The target is a TIGR00725 family protein.

Target sequence: MKSSGWSVERPLRIAVVGSSEATPQEEAWAYTVGRRLAEAGAVVICGGRGGVMEAVCRGAVEAGGLTVGILPGSDPAEANPYVRLPLPTGLGEARNALVVRAAEAVIAIGGEFGTLSEIALALKWGIPVIGLGTWTLHRPGITVPMETVSSPEEAVARALARARARHAPAS

Starting nanobody, numbered sequentially along the chain: QVQLVESGGGLVRTGGSLRLSCAASGSINDDYLFKWYRQAPGLQREWIATISSRYPPSYASSVEGRFTGSRENEETVYLYLNNLEPEDTAVYYCEVFHIRTWESYWGQGTQVTVSS

In silico complex, binder last:
């Protein structure tokens, strides 16, 4: 039993990526992902704008979680209202690399080519990627290490498991 | 400045029900969320429900299906606790939370005790 007043472990950082013009289904998925991540004590990392990003932030905030928005512009007021920590960059779309790099796992929900580029960066950097209603990738002779799931609950469970495994002691 | 009063706690048998209320004083608008938390002795405070004027209520997995939140008006919310079990024994707190400023106001809590 830990004594009160000692340090708390760093929370896991999970990026959630997806379209700023999400469908109703994608919004519902993102909301559930955000709520479940917050229940698990994880920090939500996103691009801080609308659609999937706003829905995941709303779910997280409603469940008492922390949300970080890495913004394309220079004004923190550009963030959706559920971003607790708006981080302006002024990098436009280039800030997508920062969203991915900040994360210990990535959940991709729907999305188009912006989302695909974030998936590709995560795969390149060995950051676990869990896909929900998003791209599937195939190249002959290449094993693509992306997991595809069919529910937001499964997406969260797998993202957290993969993020925790990165902190496991070497054996 | 917002002040909160929780009420409705008490002693109830396993399987019983209670209604908690949270009454806020001050200017409350759509940017405020009412949140319910509970804390059993020796444990960390646990989020259990959020009640919004704009969206349906949300619940922690541990109470989903058993607890129901509703908003009577801008300043008063209820939490209906159904099918109570001994592990639901805790002090229940209401928080009013502003989504844009992140200002947070808390009540003193109301004790819920579930006997077996």
């Amino acid at each position: 039993m830990k004594s009160s007043g000692w340090s708390v472990e760093r929370p896991l950082r999970i990026a959630v990526v997806g379209s700023s013009e999400a469908t109703p289904q994608e919004e519902a998925w993102a909301y559930t992902v955000g709520r479940r991540l917050a229940e698990a004590g994880a920090v939500v990392i996103c691009g801080g704008r609308g659609g999937v990003m706003e829905a995941v932030c709303r779910g997280a905030v409603e469940a008492g979680g922390l949300t970080v928005g890495i913004l394309p512009g220079s004004d923190p007021a550009e963030a959706n209202p559920y971003v607790r920590l708006p981080l302006p960059t002024g990098l436009g779309e280039a800030r997508n690399a920062l969203v991915v790099r900040a994360a210990e796992a990535v959940i991709a929900i729907g999305g188009e080519f912006g989302t695909l580029s974030e998936i590709a960066l995560a795969l390149k950097w060995g950051i676990p990627v869990i896909g929900l209603g998003t791209w599937t990738l195939h190249r002959p002779g290449i094993t693509v290490p992306m997991e595809t799931v069919s529910s937001p609950e499964e997406a969260v469970a797998r993202a957290l498991a993969r993020a925790r495994a990165r902190h496991a002691p070497a054996s | 400045q917002v002040q909160l009063v929780e009420s409705g706690g008490g002693l109830v048998r396993t399987g019983g029900s209670l209604r908690l209320s949270c009454a806020a004083s001050g200017s409350i608008n759509d940017d405020y969320l009412f949140k319910w938390y509970r804390q059993a002795p020796g444990l960390q405070r646990e989020w259990i429900a959020t009640i919004s004027s704009r969206y349906p209520p949300s619940y922690a997995s541990s109470v989903e299906g058993r607890f129901t939140g509703s908003r009577e008006n801008e300043e008063t919310v209820y939490l209906y606790l159904n099918n109570l079990e001994p592990e639901d024994t805790a002090v229940y707190y209401c928080e009013v939370f502003h989504i844009r400023t992140w200002e947070s106001y808390w009540g003193q809590g109301t004790q819920v005790t579930v006997s077996s």

All structures and binding effects here are predicted by computation, not measured in a laboratory.

## Mutant 1

The starting nanobody, as template, takes leucine in place of Tyr59 (CDR2) and isoleucine in place of Trp102 (CDR3). Tyr59's backbone hydrogen-bonds to target Arg35, and Trp102 lies against target Val61 and Arg84. The pair is predicted to weaken binding greatly. No reliable pose emerges; losing the broad indole ring may matter, but the two mutations cannot be separated.

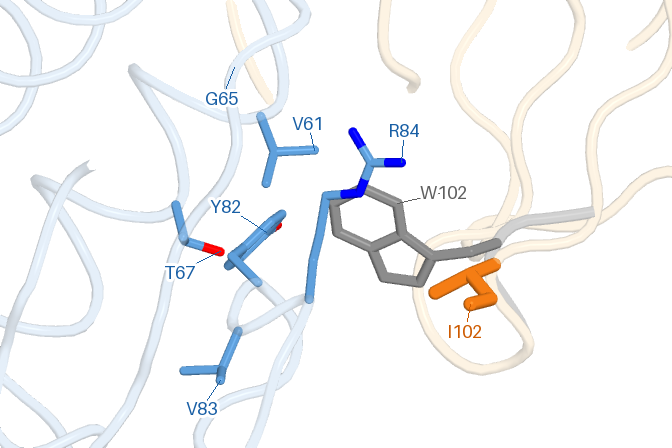
Isoleucine in place of Trp102 near target Val61 and Arg84, with the old side chain gray, the new one orange and target residues blue. Throughout, dashed lines are the polar contacts of just the one model drawn; the description keeps to bonds found in a majority of the models.

## Mutant 2

Glutamate goes in place of Ser58 (CDR2), which hydrogen-bonds to target Tyr31 and Glu62, and tyrosine in place of Trp102, the partner of target Val61 and Arg84. The predicted effect on binding is strongly negative. Placement becomes uncertain. A carboxylate could repel target Glu62, though the smaller ring at 102 may also contribute.

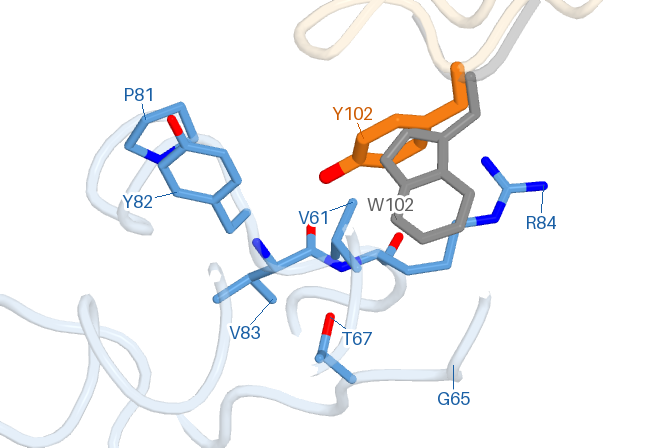
Tyrosine in place of Trp102, overlaid on the template's pose near target Val61, Tyr82 and Arg84.

## Mutant 3

Lysine in place of Tyr55 removes a CDR2 ring that rests on target Arg58. This is predicted to make the nanobody bind much worse. It finds no dependable pose, plausibly because a flat face suited to arginine gives way to a flexible chain of like charge.

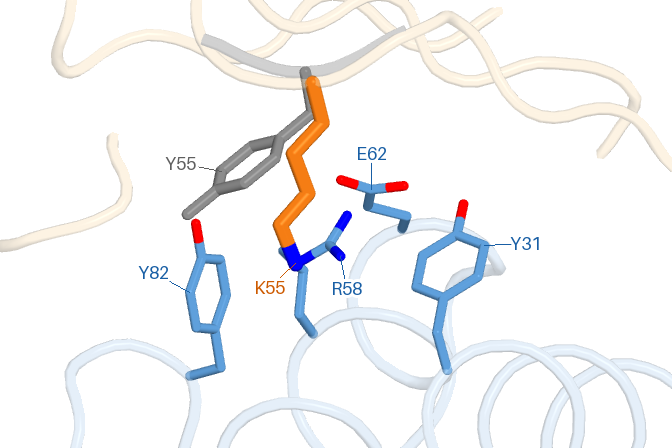
Lysine in place of Tyr55, overlaid on the template's pose near target Arg58 and Glu62.

## Mutant 4

Asparagine goes in place of Thr50 (CDR2), which sits against target Glu62 and hydrogen-bonds to its backbone. The binder is expected to bind far less tightly, and its position is unresolved. Asparagine can donate hydrogen bonds too, but probably lacks the geometry of threonine's short hydroxyl and methyl branches.

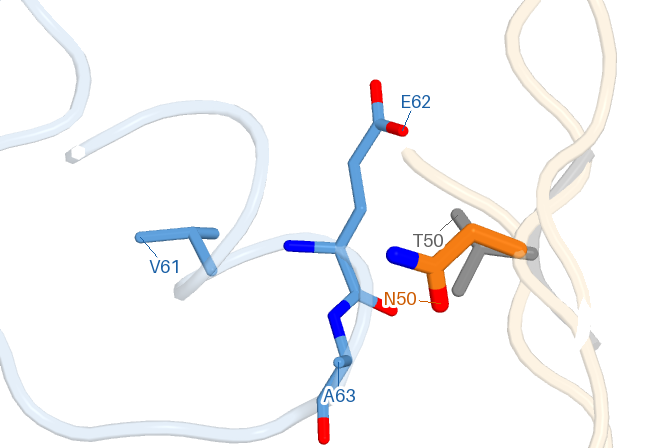
Asparagine in place of Thr50, overlaid on the template's pose near target Val61, Glu62 and Ala63.

## Mutant 5

This mutant has phenylalanine in place of Tyr55, the ring on target Arg58, and serine in place of Thr101 (CDR3), which only grazes target Arg84. Together they strengthen predicted binding, and the mutant becomes the template.

Phe55 keeps the Arg58 contact, Ser101 has no persistent partner, and binder Ile99 gains a contact with target Pro81. The tyrosine hydroxyl seems dispensable, and CDR3 may settle better, but neither mutation can be credited alone.

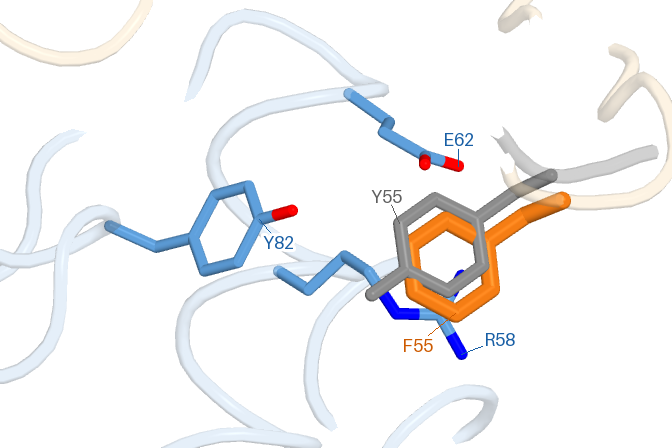
Phenylalanine in place of Tyr55 near target Arg58, Glu62 and Tyr82.

## Mutant 6

Asparagine in place of Phe55 swaps the ring on target Arg58 for a small amide. It is predicted to weaken binding sharply, leaving no trustworthy pose. Since asparagine is neutral, charge repulsion is unlikely to be the whole story at this position; the ring itself appears to matter.

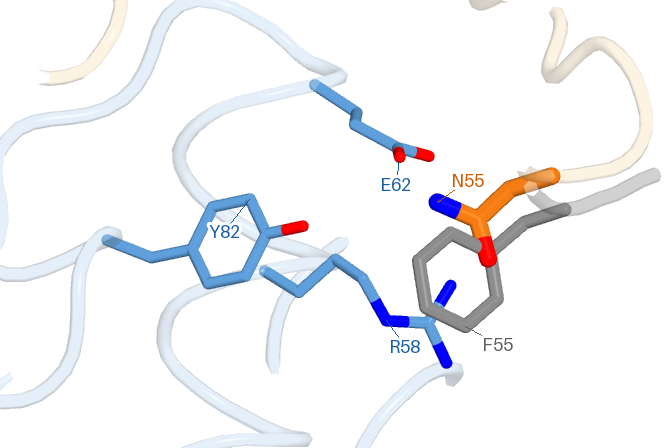
Asparagine in place of Phe55 near target Arg58, Glu62 and Tyr82.

## Mutant 7

Threonine goes in place of Tyr59, whose backbone hydrogen-bonds to target Arg35. The computed effect on binding is strongly positive, and this mutant is the new template. Thr59 makes the same backbone bond, so the contacts do not explain the gain. A small, β-branched residue might favor the local backbone shape.

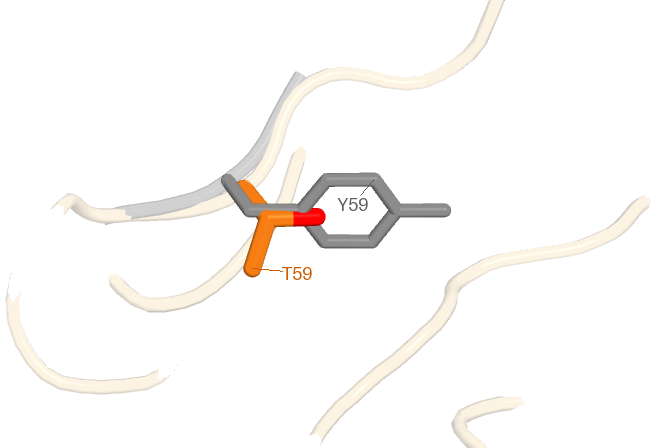
Threonine in place of Tyr59, with no target residue close enough to be drawn.

## Mutant 8

Lysine in place of Thr50 changes the residue that nestles against target Glu62 and bonds to its backbone. The mutation is predicted to make the nanobody bind far worse. No convincing pose remains. Despite the opposite charges, lysine is probably too long to replace threonine's close fit.

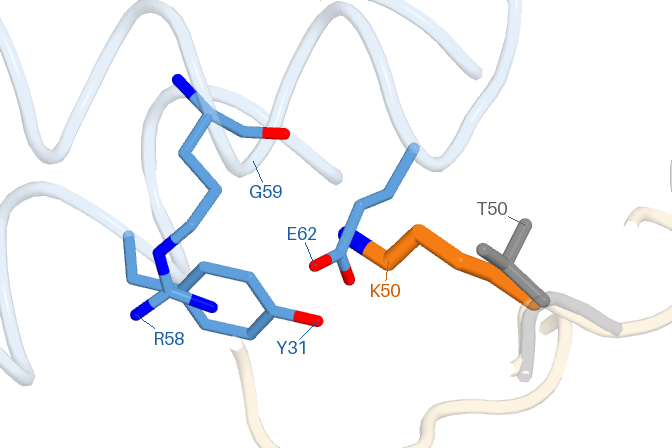
Lysine in place of Thr50, overlaid on the template's pose near target Tyr31, Arg58 and Glu62.

## Mutant 9

With arginine in place of Ser58, the hydrogen-bond partner of target Tyr31 and Glu62, the binder is expected to bind much less tightly. The complex is poorly defined. Arginine could in principle pair with Glu62, but its bulk likely crowds a spot suited to a small hydroxyl.

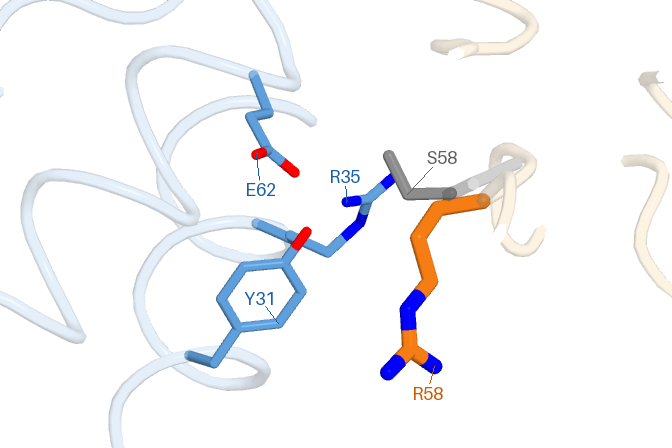
Arginine in place of Ser58 near target Tyr31, Arg35 and Glu62.

## Mutant 10

Arginine goes in place of Phe55, which lies on target Arg58, and glutamate in place of Trp102, which in this template covers target Val61, Val83 and Arg84. What the pair does to predicted binding is weaken it severely. No pose is credible. Both aromatic contacts are lost at once, and a possible salt bridge to Arg84 does not appear to compensate.

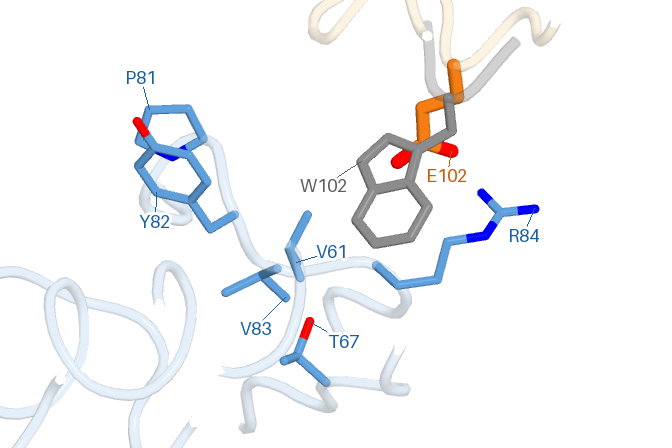
Glutamate in place of Trp102, overlaid on the template's pose near target Val61, Val83 and Arg84.

## Mutant 11

Threonine goes in place of Ser52 (CDR2), which has no lasting target contact, and serine in place of Trp102, which spans target Val61, Val83 and Arg84. The combination greatly weakens predicted binding and leaves the pose in doubt. Uncovering the two valines is the likelier cause, though an effect on CDR2's shape cannot be excluded.

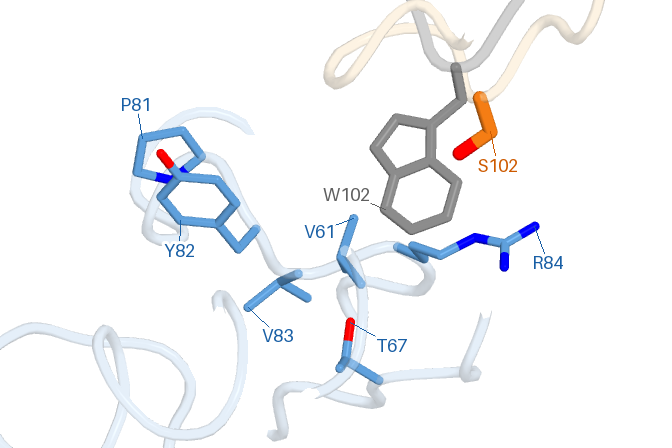
Serine in place of Trp102 near target Val61, Val83 and Arg84.

## Mutant 12

This mutant carries methionine in place of Ser58, which bonds to target Tyr31 and Glu62, and glutamine in place of Arg100 (CDR3), which brushes target Pro81. The predicted effect is strongly negative, with no settled placement. Methionine cannot reproduce serine's hydrogen bonds, which may be explanation enough; the glutamine's share is unknown.

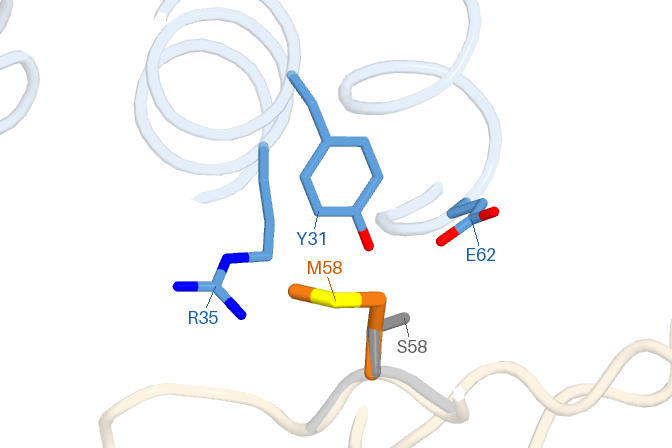
Methionine in place of Ser58, overlaid on the template's pose near target Tyr31, Arg35 and Glu62.

## Mutant 13

Isoleucine goes in place of Lys35 (CDR1), which hydrogen-bonds to the backbone of target Val61 and leans on Glu62. Methionine goes in place of Phe97 (CDR3), which also contacts Val61. These are predicted to make the nanobody bind much worse. It has no reliable pose, perhaps because isoleucine offers no donor to Val61, although the lost ring may count too.

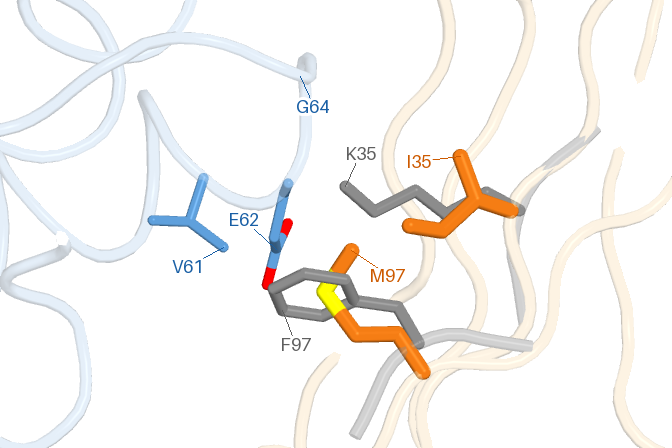
Isoleucine in place of Lys35 and methionine in place of Phe97, overlaid on the template's pose near target Val61, Glu62 and Gly64.

## Mutant 14

Arginine goes in place of Lys35 and leucine in place of Phe97, the same two residues that meet target Val61. The binder is expected to bind more tightly, and this mutant becomes the template.

Binder Arg35 keeps the bond to the Val61 backbone but not the packing against Glu62. Leu97 only skims Val61, while Trp102 gains target Tyr82. Retaining a long, positively charged donor and letting the tryptophan settle may both help, but neither mutation is isolated.

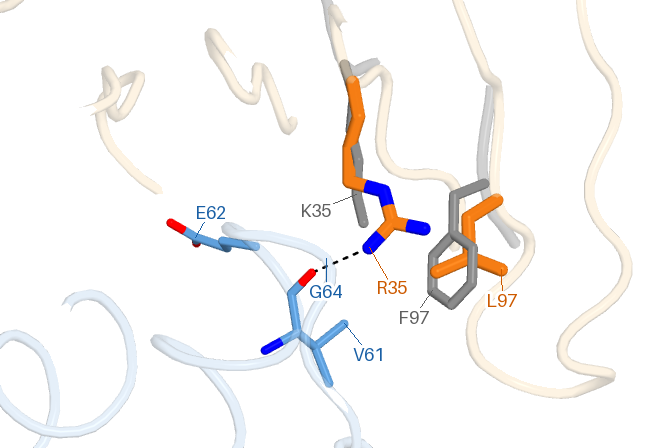
Arginine in place of Lys35 and leucine in place of Phe97 near target Val61, Glu62 and Gly64.

## Mutant 15

Threonine goes in place of binder Arg35, the donor to target Val61's backbone, and methionine in place of Ser58, the partner of target Tyr31 and Glu62. The pair cuts predicted binding sharply, and no firm pose results. Threonine is probably too short to reach Val61 and methionine lacks a hydroxyl, so either could be responsible.

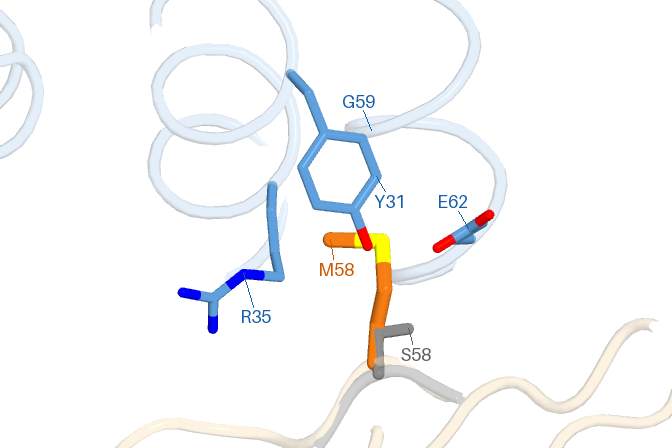
Methionine in place of Ser58, overlaid on the template's pose near target Tyr31, Arg35 and Glu62.

## Mutant 16

Asparagine goes in place of binder Arg35, which bonds to target Val61, and leucine in place of Phe55, which rests on target Arg58. The computed effect on binding is strongly negative, and placement is unreliable. Asparagine may fall short of Val61, and leucine, though hydrophobic, has no flat face for Arg58; their contributions cannot be separated.

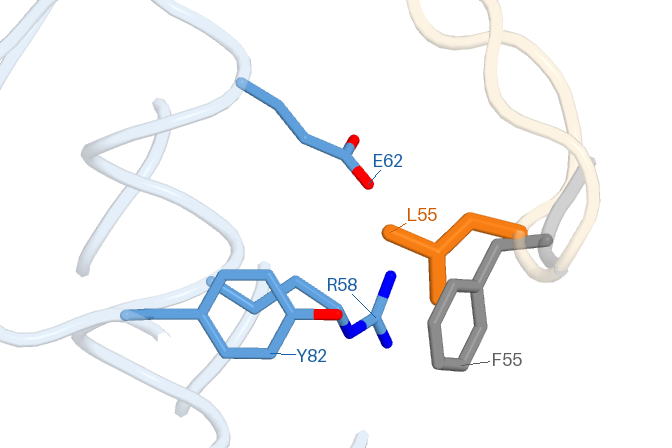
Leucine in place of Phe55, overlaid on the template's pose near target Arg58, Glu62 and Tyr82.

## Mutant 17

Arginine in place of Ser58 returns on the current template, where the serine still bonds to target Tyr31 and Glu62. It is again predicted to make the nanobody bind far worse, with no dependable pose. The repeat on a different background suggests a local limit on size.

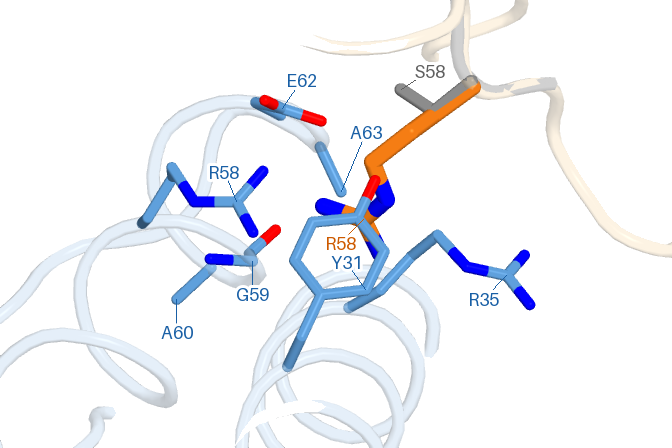
Arginine in place of Ser58, overlaid on the template's pose near target Tyr31, Arg35 and Glu62.

## Mutant 18

With isoleucine in place of Thr50, which touches target Glu62 and bonds to its backbone, the binder is expected to bind far less tightly. Its pose is undetermined. Isoleucine keeps the β-branch but loses the hydroxyl; taken with asparagine and lysine, this suggests the site needs both the hydroxyl and the compact shape.

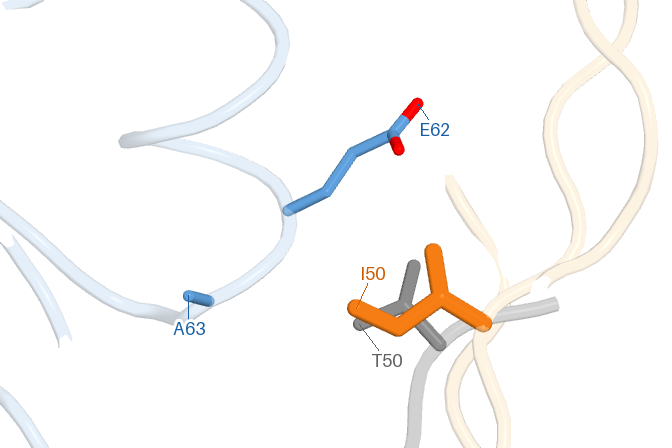
Isoleucine in place of Thr50 near target Glu62 and Ala63.

## What the target favors

The best design is mutant 14, which carries Arg35, Phe55, Thr59, Leu97 and Ser101. It is predicted to bind far better than the starting nanobody, with a confidently modelled interface.

Final sequence: QVQLVESGGGLVRTGGSLRLSCAASGSINDDYLFRWYRQAPGLQREWIATISSRFPPSTASSVEGRFTGSRENEETVYLYLNNLEPEDTAVYYCEVLHIRSWESYWGQGTQVTVSS

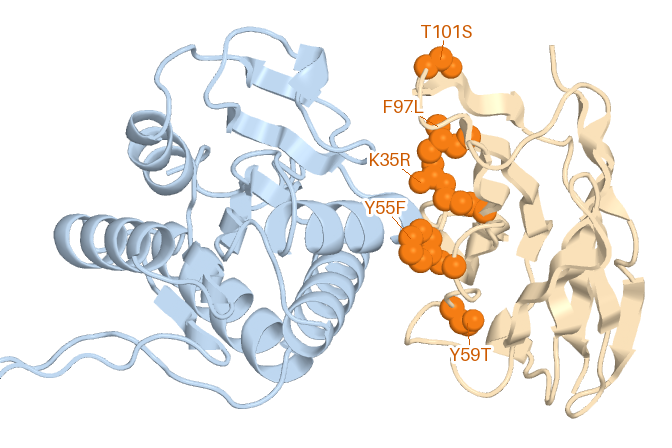
The whole final complex, with the target pale blue, the binder pale orange and side chains that differ from the start as orange spheres.

The predictions favor compact hydroxyl residues around the target's helical Glu62: binder Thr50 for its backbone, and Ser58 for Glu62 and Tyr31. Nearby, they favor an aromatic ring at binder position 55 against target Arg58, and a long, positive donor at position 35 for target Val61's backbone. Position 59 bonds to target Arg35 through its backbone, and threonine there gives the one large predicted gain traceable to a single mutation.

In CDR3, Ile99 contacts the target's loop residues Pro81 and Tyr82, while Trp102 covers Val61, Tyr82, Val83 and Arg84. The tryptophan looks worth keeping, although it is only ever replaced alongside another mutation. Position 97 can do without a ring, at least when paired with binder Arg35. Two framework residues remain untested: Trp47 lies against target Arg35, Glu39, Glu62 and Ala63, and Ser61 hydrogen-bonds to target Arg36 and Glu39.

The predictions argue against larger side chains at binder positions 50 and 58, even with a complementary charge, and against non-aromatic residues at 55. Less conclusively, they also disfavor short side chains at 35 and smaller ones at 102.